The target is coiled-coil-helix-coiled-coil-helix domain-containing protein 7 from Cloeon dipterum, or possibly one domain of it. The site is a mostly helical surface mixing aromatic and polar side chains, and the binder is an 84-residue minibinder. Every structure and outcome here comes from prediction, and none has been measured experimentally.

Target sequence: MRNDPAKLTSEYNNPCLKEQELSFKCMHDNNFDRDSCTNVFKNYQVCKEFWNHIKVQRRRDGIKPYMPPPEERDQIKSDYLNSRKKW

Starting binder: SKVEKEFEKFLEEEFDDMTPDEIVKVAKEMVKKLAKEQGINSKAVINKAFSNIDFHANLLKKTMTKSDFLFILKIGIEILKRFN

Structure prediction before any mutation:
């Protein structure tokens, strides 16, 4: 079975899939007017930056998989919020 | 098809070694090829698609993944469809 490009946007491989979908929906619903969607784009950008930071840290530490699986993600977010860790 | 498989293999094997600027060029080339195939000649529509590709790539530059590439490409393609 051929790999479908849609698999590259799965929740397993993209921890920010919801933010990406909201960004596209905002553009679609607002006639592709970027200025109407600034906040959803920022949420997407921040989400991507956070999970990239986590991936980079796990790669440096040798902890595989480098991108945490979905079931660990809520705890990891919670740990950062509670500890006020910078990223 | 052989061409599709070679393109997907190229993206899977080459994407991780590409700079954000190279990724943007690929996205624009794909939009330009699709516009030509669909008979879309409007420079204004094509430039709108390119401007949006540039905008989103700049926001995502340091974290741009294959999923992000497909997102910015989808935005460009949908602009071609909507505004031609």
């Amino acid at each position: 079975m051929r790999n479908d490009p849609a698999k590259l946007t799965s929740e397993y491989n993209n921890p920010c899939l919801k933010e990406q979908e909201l960004s596209f929906k905002c553009m679609h619903d607002n006639n592709f007017d970027r200025d109407s969607c600034t906040n959803v784009f920022k949420n997407y950008q921040v989400c991507k930056e956070f999970w990239n930071h986590i991936k980079v840290q796990r790669r440096r530490d040798g902890i595989k998989p480098y991108m945490p699986p979905p079931e660990e993600r809520d705890q990891i977010k919670s740990d950062y919020l509670n500890s006020r860790k910078k990223w | 098809s052989k061409v599709e498989k070679e393109f997907e293999k190229f993206l899977e094997e080459e994407f991780d070694d590409m700079t954000p600027d190279e990724i943007v060029k690929v996205a624009k080339e794909m939009v330009k090829k699709l516009a030509k195939e669909q008979g879309i000649n409007s420079k204004a529509v094509i430039n709108k698609a390119f401007s949006n590709i540039d905008f989103h790539a700049n926001l995502l530059k340091k974290t741009m993944t294959k999923s992000d590439f497909l997102f910015i490409l989808k935005i460009g393609i949908e602009i071609l469809k909507r505004f031609n």

Helix 3 of the binder lies against the target's Arg34, Phe41, Tyr44 and Gln45. Helix 4 runs past the target's Asn14, Gln20, Phe24, Met27, Asn31 and Phe32, and also reaches Tyr44 and Lys48. Mutations are always in the binder, and each mutant is compared with the baseline, the best design up to that point.

The first mutant has glutamate in place of Lys74 and tyrosine in place of Arg82, both in helix 4, and it ranks lower. Glu74 still rests against the target's Phe24. Tyr82 keeps the hydrogen bond to the target's Asn31 but loses arginine's bond to the His28 backbone. Either that loss or the removal of positive charge could be responsible.

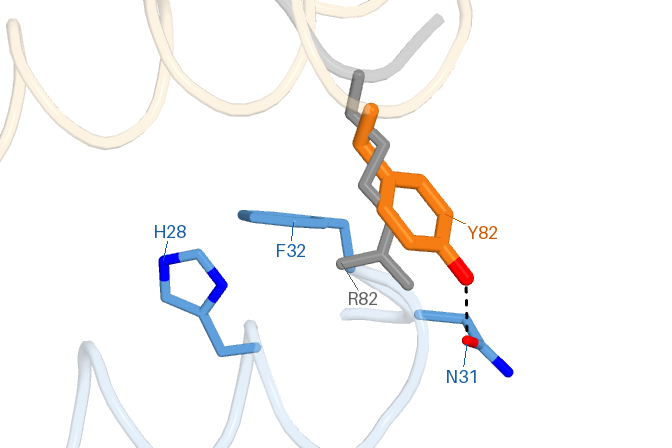
Tyrosine in place of Arg82 near the target's His28, Asn31 and Phe32, with the old side chain gray, the new one orange and target residues blue. Only one of the repeated predictions is pictured each time, with dashes for its possible hydrogen bonds; the description keeps to bonds found in a majority of the models.

With glycine in place of Lys62 and alanine in place of Lys66, the modelled interaction gets stronger. Neither lysine had a steady target contact. Ala66, in helix 4, now meets the target's Leu8, while Gly62, in the preceding loop, grazes the target's Asn52. The binder's Leu59 also settles against the target's Gln45. Trimming long, charged side chains may allow a closer fit, and this pair becomes the baseline.

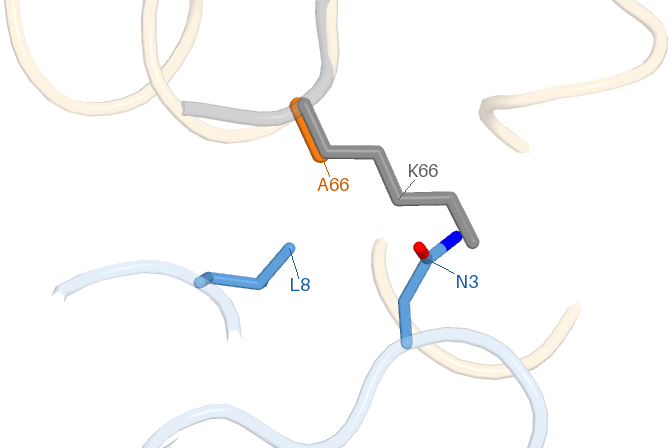
Alanine in place of Lys66, with the target's Asn3 and Leu8.

Glutamate in place of Lys5 and aspartate in place of Asn52 leave the prediction about level, so the baseline stays. Position 5, in helix 1, has no steady contact either way. Asp52, in helix 3, forms a salt bridge with the target's Arg34, but the binder's Lys48 also moves near that arginine, and repulsion may offset the benefit.

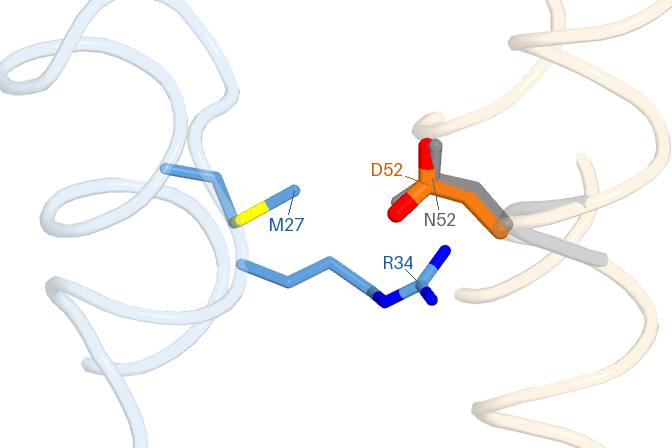
Aspartate in place of Asn52, with the target's Met27 and Arg34.

Next come aspartate in place of Glu12, leucine in place of Phe15 and asparagine in place of Asp68, and the mutant falls far behind in the prediction. The two helix 1 positions had little or no target contact. Asn68, in helix 4, hydrogen bonds to the target's Tyr44 and Lys48 but cannot keep aspartate's salt bridge to that lysine. The binder's Ser67 also loses hydrogen bonds to the target's Asn14 and Gln20. The missing charge is a plausible cause, though shrinking Phe15 could disturb the binder's own fold.

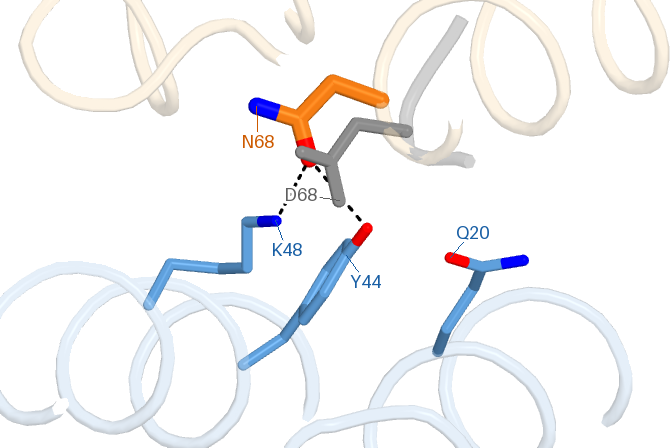
Asparagine in place of Asp68, with the target's Gln20, Tyr44 and Lys48.

A mutant with alanine in place of Leu11, asparagine in place of Asp16 and lysine in place of Ser51 ranks about the same. In helix 1, Ala11 brushes the target's Leu8 and Asn16 drops a hydrogen bond to its Asn3. Lys51, in helix 3, gives up a backbone hydrogen bond to the target's Arg34. Both bonds look dispensable in this combination.

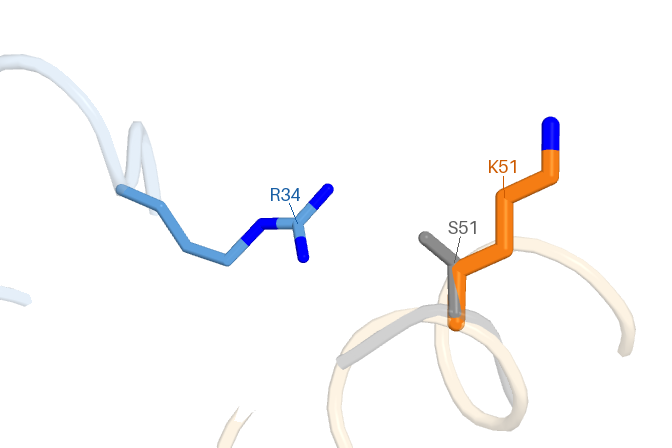
Lysine in place of Ser51, with the target's Arg34.

Leucine in place of Glu12, together with aspartate in place of Asn52, is predicted to bind about as well as the baseline. Leu12 nestles against the target's Asn3, Pro5 and Leu8, where glutamate only skimmed Pro5. Asp52 again pairs with the target's Arg34, with the binder's Lys48 close by. Extra contacts need not improve a prediction.

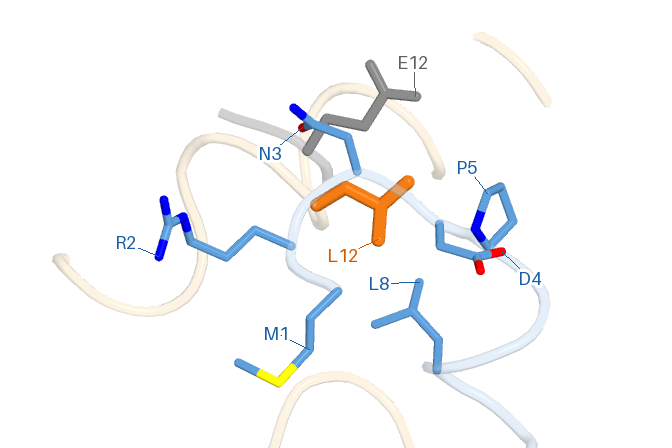
Leucine in place of Glu12, with the target's Met1 through Pro5 and Leu8.

With tyrosine in place of Leu11, glutamate in place of Asn52 and tyrosine in place of Asp68, the design is expected to be a much weaker binder. Tyr11 finds no steady contact, and Glu52 makes a salt bridge to the target's Arg34. Tyr68 leans on the target's Tyr44 but loses both the hydrogen bond to it and the salt bridge to Lys48. The binder's Leu59 also leaves the target's Gln45. Suspicion again falls on removing Asp68.

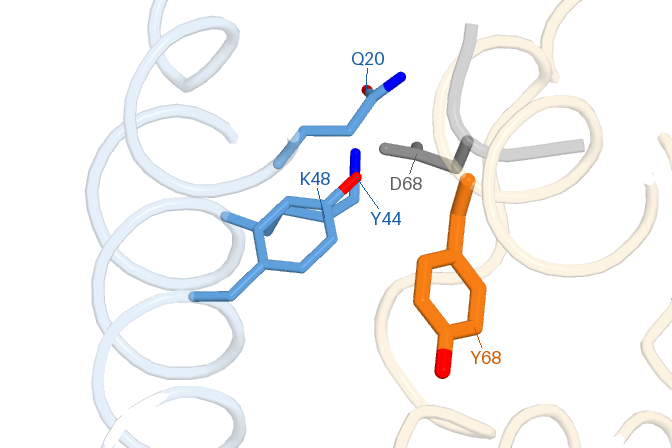
Tyrosine in place of Asp68, with the target's Gln20, Tyr44 and Lys48.

The mutant carrying glutamate in place of Lys48, methionine in place of Phe71 and phenylalanine in place of Lys74 ranks far lower. Phe71, in helix 4, filled the space among the target's Gln20, Ser23, Phe24 and Tyr44, whereas methionine reaches only Phe24. Phe74 keeps lysine's contact with that ring, and Glu48, in helix 3, loses a faint touch on the target's Phe32. A flexible chain probably substitutes poorly for the broad ring at 71.

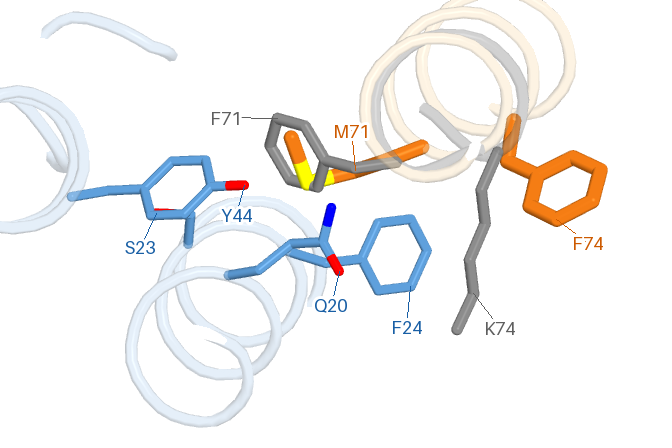
Methionine in place of Phe71 and phenylalanine in place of Lys74, with the target's Gln20, Ser23, Phe24 and Tyr44.

Asparagine in place of Asp16, glutamate in place of Phe55 and glutamine in place of Glu78 make the modelled interaction much weaker. Asn16 appeared earlier in a level mutant, and Gln78, in helix 4, still lies against the target's Phe24 and Phe32. That points to position 55 in helix 3, where glutamate gains a salt bridge to the target's Arg34 but abandons Phe41. The ion pair apparently cannot replace the aromatic contact.

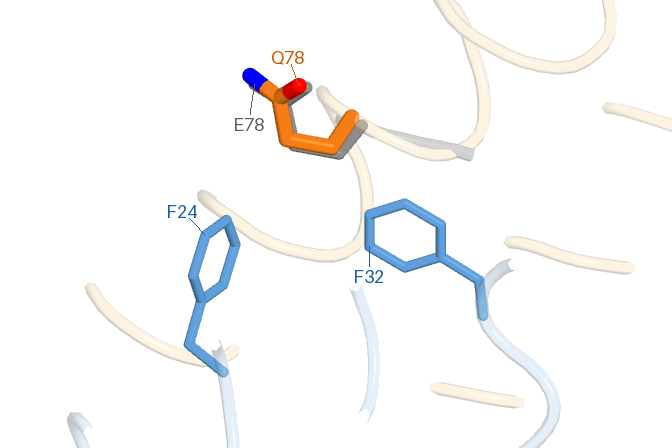
Glutamine in place of Glu78, with the target's Phe24 and Phe32.

Combining valine in place of Phe55, alanine in place of Lys74 and lysine in place of Arg82 gives a mutant predicted to bind far worse. Val55 no longer reaches the target's Phe41, and Ala74 hardly meets Phe24. Lys82 stays beside the target's Asn31 and Phe32 but loses arginine's hydrogen bonds to Asn31 and the His28 backbone. Each mutation gives something up, so the blame cannot be assigned.

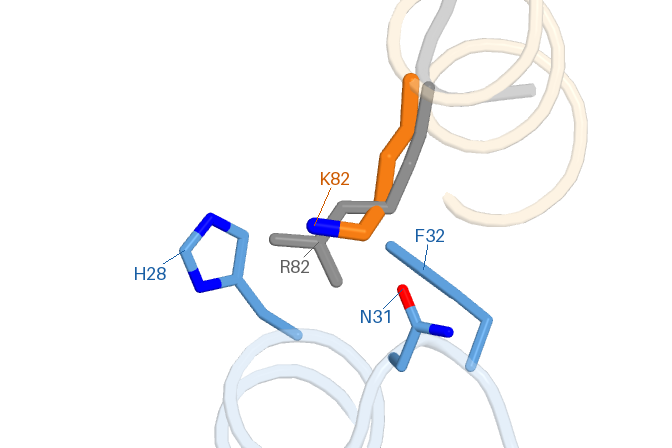
Lysine in place of Arg82, with the target's His28, Asn31 and Phe32.

Leucine in place of Phe71 with tyrosine in place of Phe83 comes out far behind in the prediction. Leu71 keeps the target's Gln20 and Phe24 but loses Ser23 and Tyr44. Tyr83, near the binder's C terminus, slips off the target's Phe32 and only grazes Asn31. Being hydrophobic may not be enough at 71, although both mutations reduce contact.

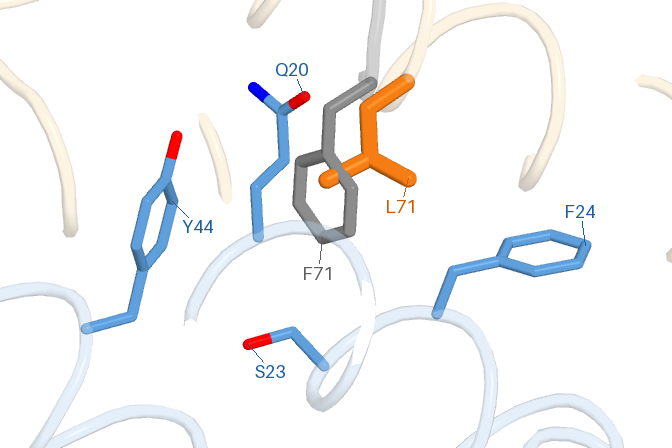
Leucine in place of Phe71, with the target's Gln20, Ser23, Phe24 and Tyr44.

For isoleucine in place of Lys74 and valine in place of Phe83, the ranking is far lower. Ile74 still touches the target's Phe24, but Val83 loses Asn31 and Phe32, and the binder's Arg82 loses its hydrogen bonds to the target's His28 and Asn31. These beta-branched residues are less favorable in helices and may loosen the end of helix 4. The lost charge at 74 could also matter.

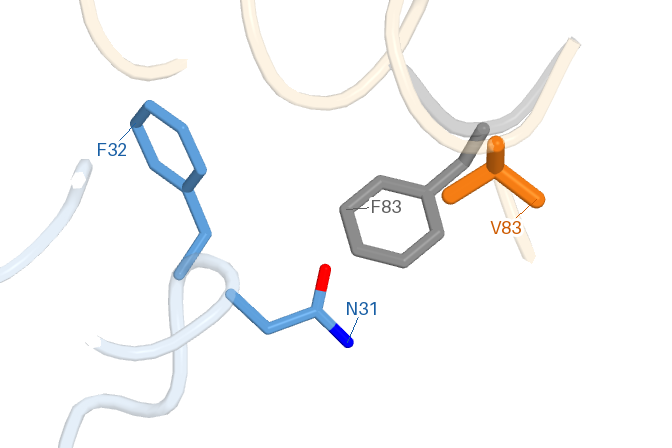
Valine in place of Phe83, with the target's Asn31 and Phe32.

The modelled interaction also gets much weaker with asparagine in place of Ser67 and leucine in place of Phe71. Asn67, in helix 4, trades serine's side-chain hydrogen bonds to the target's Asn14 and Gln20 for one to the Leu8 backbone. Leu71 reaches the target's Tyr44 this time but still misses Ser23. Both mutations may compromise the fit around the target's Gln20.

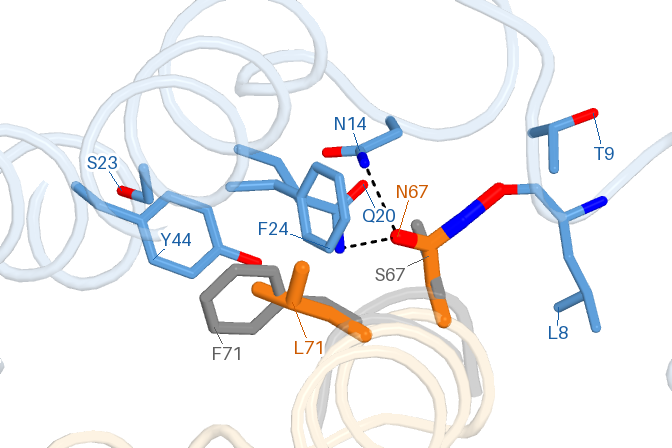
Asparagine in place of Ser67 and leucine in place of Phe71, with target residues including Leu8, Asn14, Gln20, Phe24 and Tyr44.

A mutant with histidine in place of Leu60, asparagine in place of Asp68 and glutamine in place of Phe71 is expected to be a far weaker binder. The prediction cannot place it reliably, so its contacts are unknown. All three original residues touched the target's Tyr44, Leu60 doing so from helix 3, and changing them together plausibly dismantles that patch.

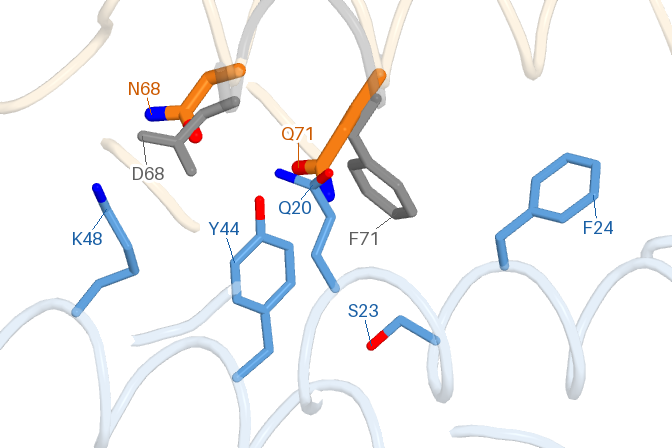
Glutamine in place of Phe71 and asparagine in place of Asp68, laid onto the baseline's pose beside the target's Gln20, Ser23, Phe24, Tyr44 and Lys48.

Histidine in place of Asp16 and aspartate in place of Phe71 yield a design predicted to bind worse. His16 loses the hydrogen bond to the target's Asn3. Asp71 hydrogen bonds to the target's Gln20 and touches Phe24, but leaves Ser23 and Tyr44. Losing the ring again seems costly, though the contacts don't explain why this drop is milder than the others involving position 71.

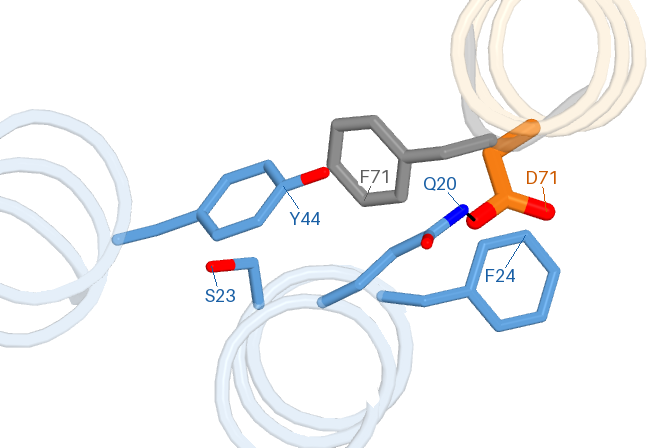
Aspartate in place of Phe71, with the target's Gln20, Ser23, Phe24 and Tyr44.

With leucine in place of Glu12, phenylalanine in place of His56 and arginine in place of Lys74, the mutant comes out ahead in the prediction. Histidine, in helix 3, touched only the target's Phe41, whereas Phe56 spans Phe41 and Met27, a nonpolar pair suited to a nonpolar ring. Arg74 keeps the positive charge and the contact with the target's Phe24, and Leu12 has no steady contact here. Phe56 is the likeliest contributor, though it is never tested alone. All three mutations enter the baseline.

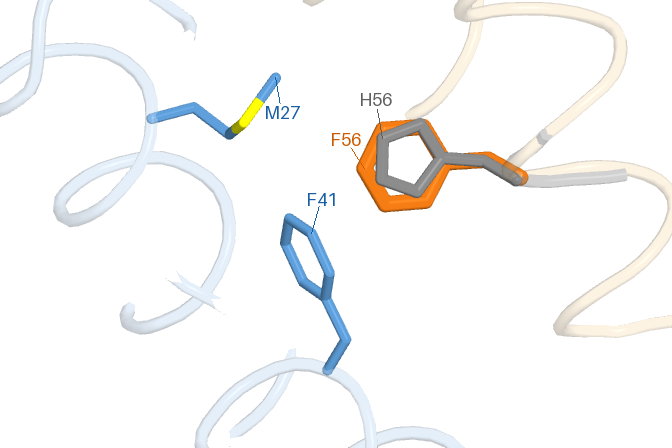
Phenylalanine in place of His56, with the target's Met27 and Phe41.

Against this baseline, aspartate in place of Asn52, asparagine in place of Glu78 and leucine in place of Phe83 rank about level. Asp52 forms its salt bridge to the target's Arg34, while Asn78 keeps contact with Phe24 and Phe32. Leu83 only brushes the target's Asn31 and Phe32, and the binder's Arg82 loses its bond to Asn31, so this end seems to tolerate some loosening.

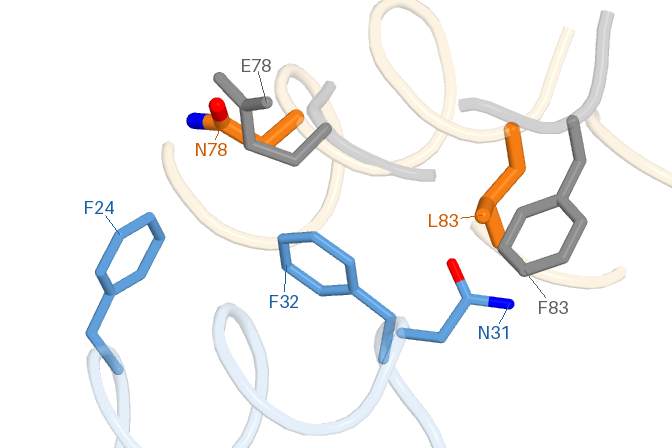
Asparagine in place of Glu78 and leucine in place of Phe83, with the target's Phe24, Asn31 and Phe32.

Using just aspartate in place of Asn52 and asparagine in place of Glu78 also leaves the modelled interaction essentially unchanged. Asn78 retains glutamate's contacts, while Asp52's salt bridge again comes with the binder's Lys48 near the target's Arg34. Comparison with the previous mutant suggests that leucine at 83 costs little. Neither is carried forward.

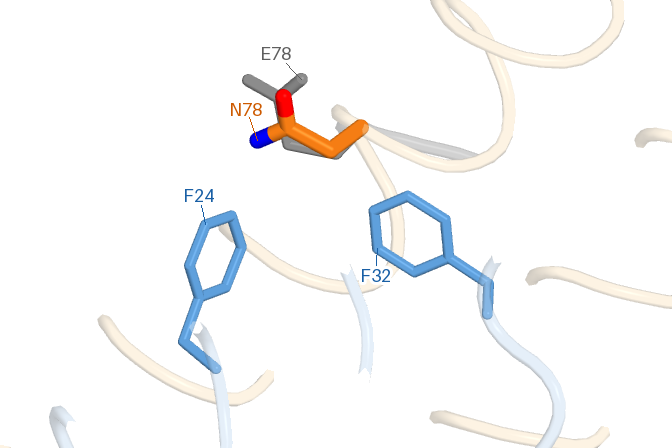
Asparagine in place of Glu78, with the target's Phe24 and Phe32.

Valine in place of Phe56 and glutamate in place of Leu60 put the design far behind in the prediction. Val56 loses the target's Met27 and scarcely reaches Phe41. Glu60 gains a hydrogen bond to the target's Tyr44 and a salt bridge to Lys48, but the binder's Leu59 lets go of the target's Gln45. The new polar bonds apparently cannot make up for the lost hydrophobic fit along helix 3.

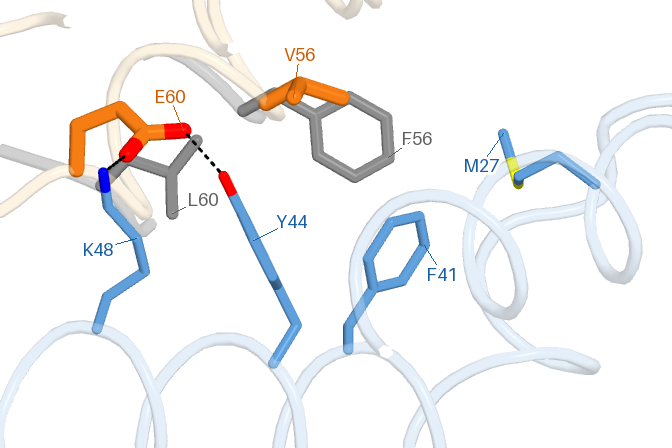
Glutamate in place of Leu60 and valine in place of Phe56, with the target's Met27, Phe41, Tyr44 and Lys48.

The best design overall adds Leu12, Phe56, Gly62, Ala66 and Arg74 to the starting binder. It ranks higher than the start, and its interface is predicted with confidence.

Final binder: SKVEKEFEKFLLEEFDDMTPDEIVKVAKEMVKKLAKEQGINSKAVINKAFSNIDFFANLLKGTMTASDFLFILRIGIEILKRFN

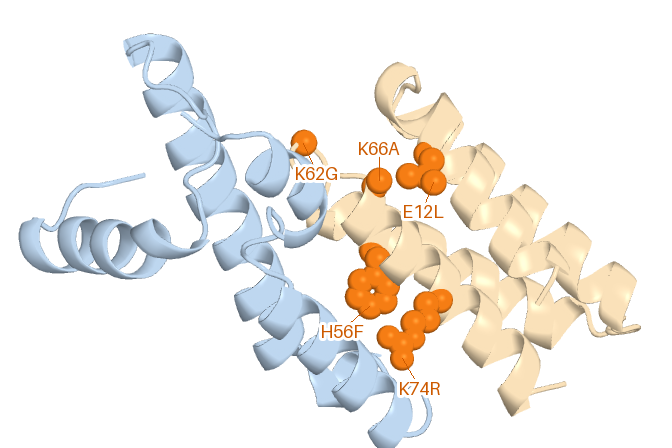
The final complex, with the target pale blue, the binder pale orange and side chains that differ from the start as orange spheres.

Since the mutations came in groups, the preferences at single positions are inferences. The predictions favor a binder with phenylalanine at 71 among the target's Gln20, Ser23, Phe24 and Tyr44, and phenylalanines at 55 and 56 covering its Phe41 and Met27. Leucines at binder positions 59 and 60 continue that hydrophobic face. The favored polar anchors are Asp68, bonded to the target's Tyr44 and Lys48, and Ser67, bonded to its Asn14 and Gln20.

Around these, the predictions favor small residues at binder positions 62 and 66, a long positive side chain at 74, arginine at 82, and phenylalanine or leucine at 83. Positions 51 and 78 seem more forgiving, and a salt bridge from 52 to the target's Arg34 brings no evident gain. Avoid shrinking the central aromatics, removing the charge at 68, or trading hydrophobic contact on helix 3 for a new ion pair.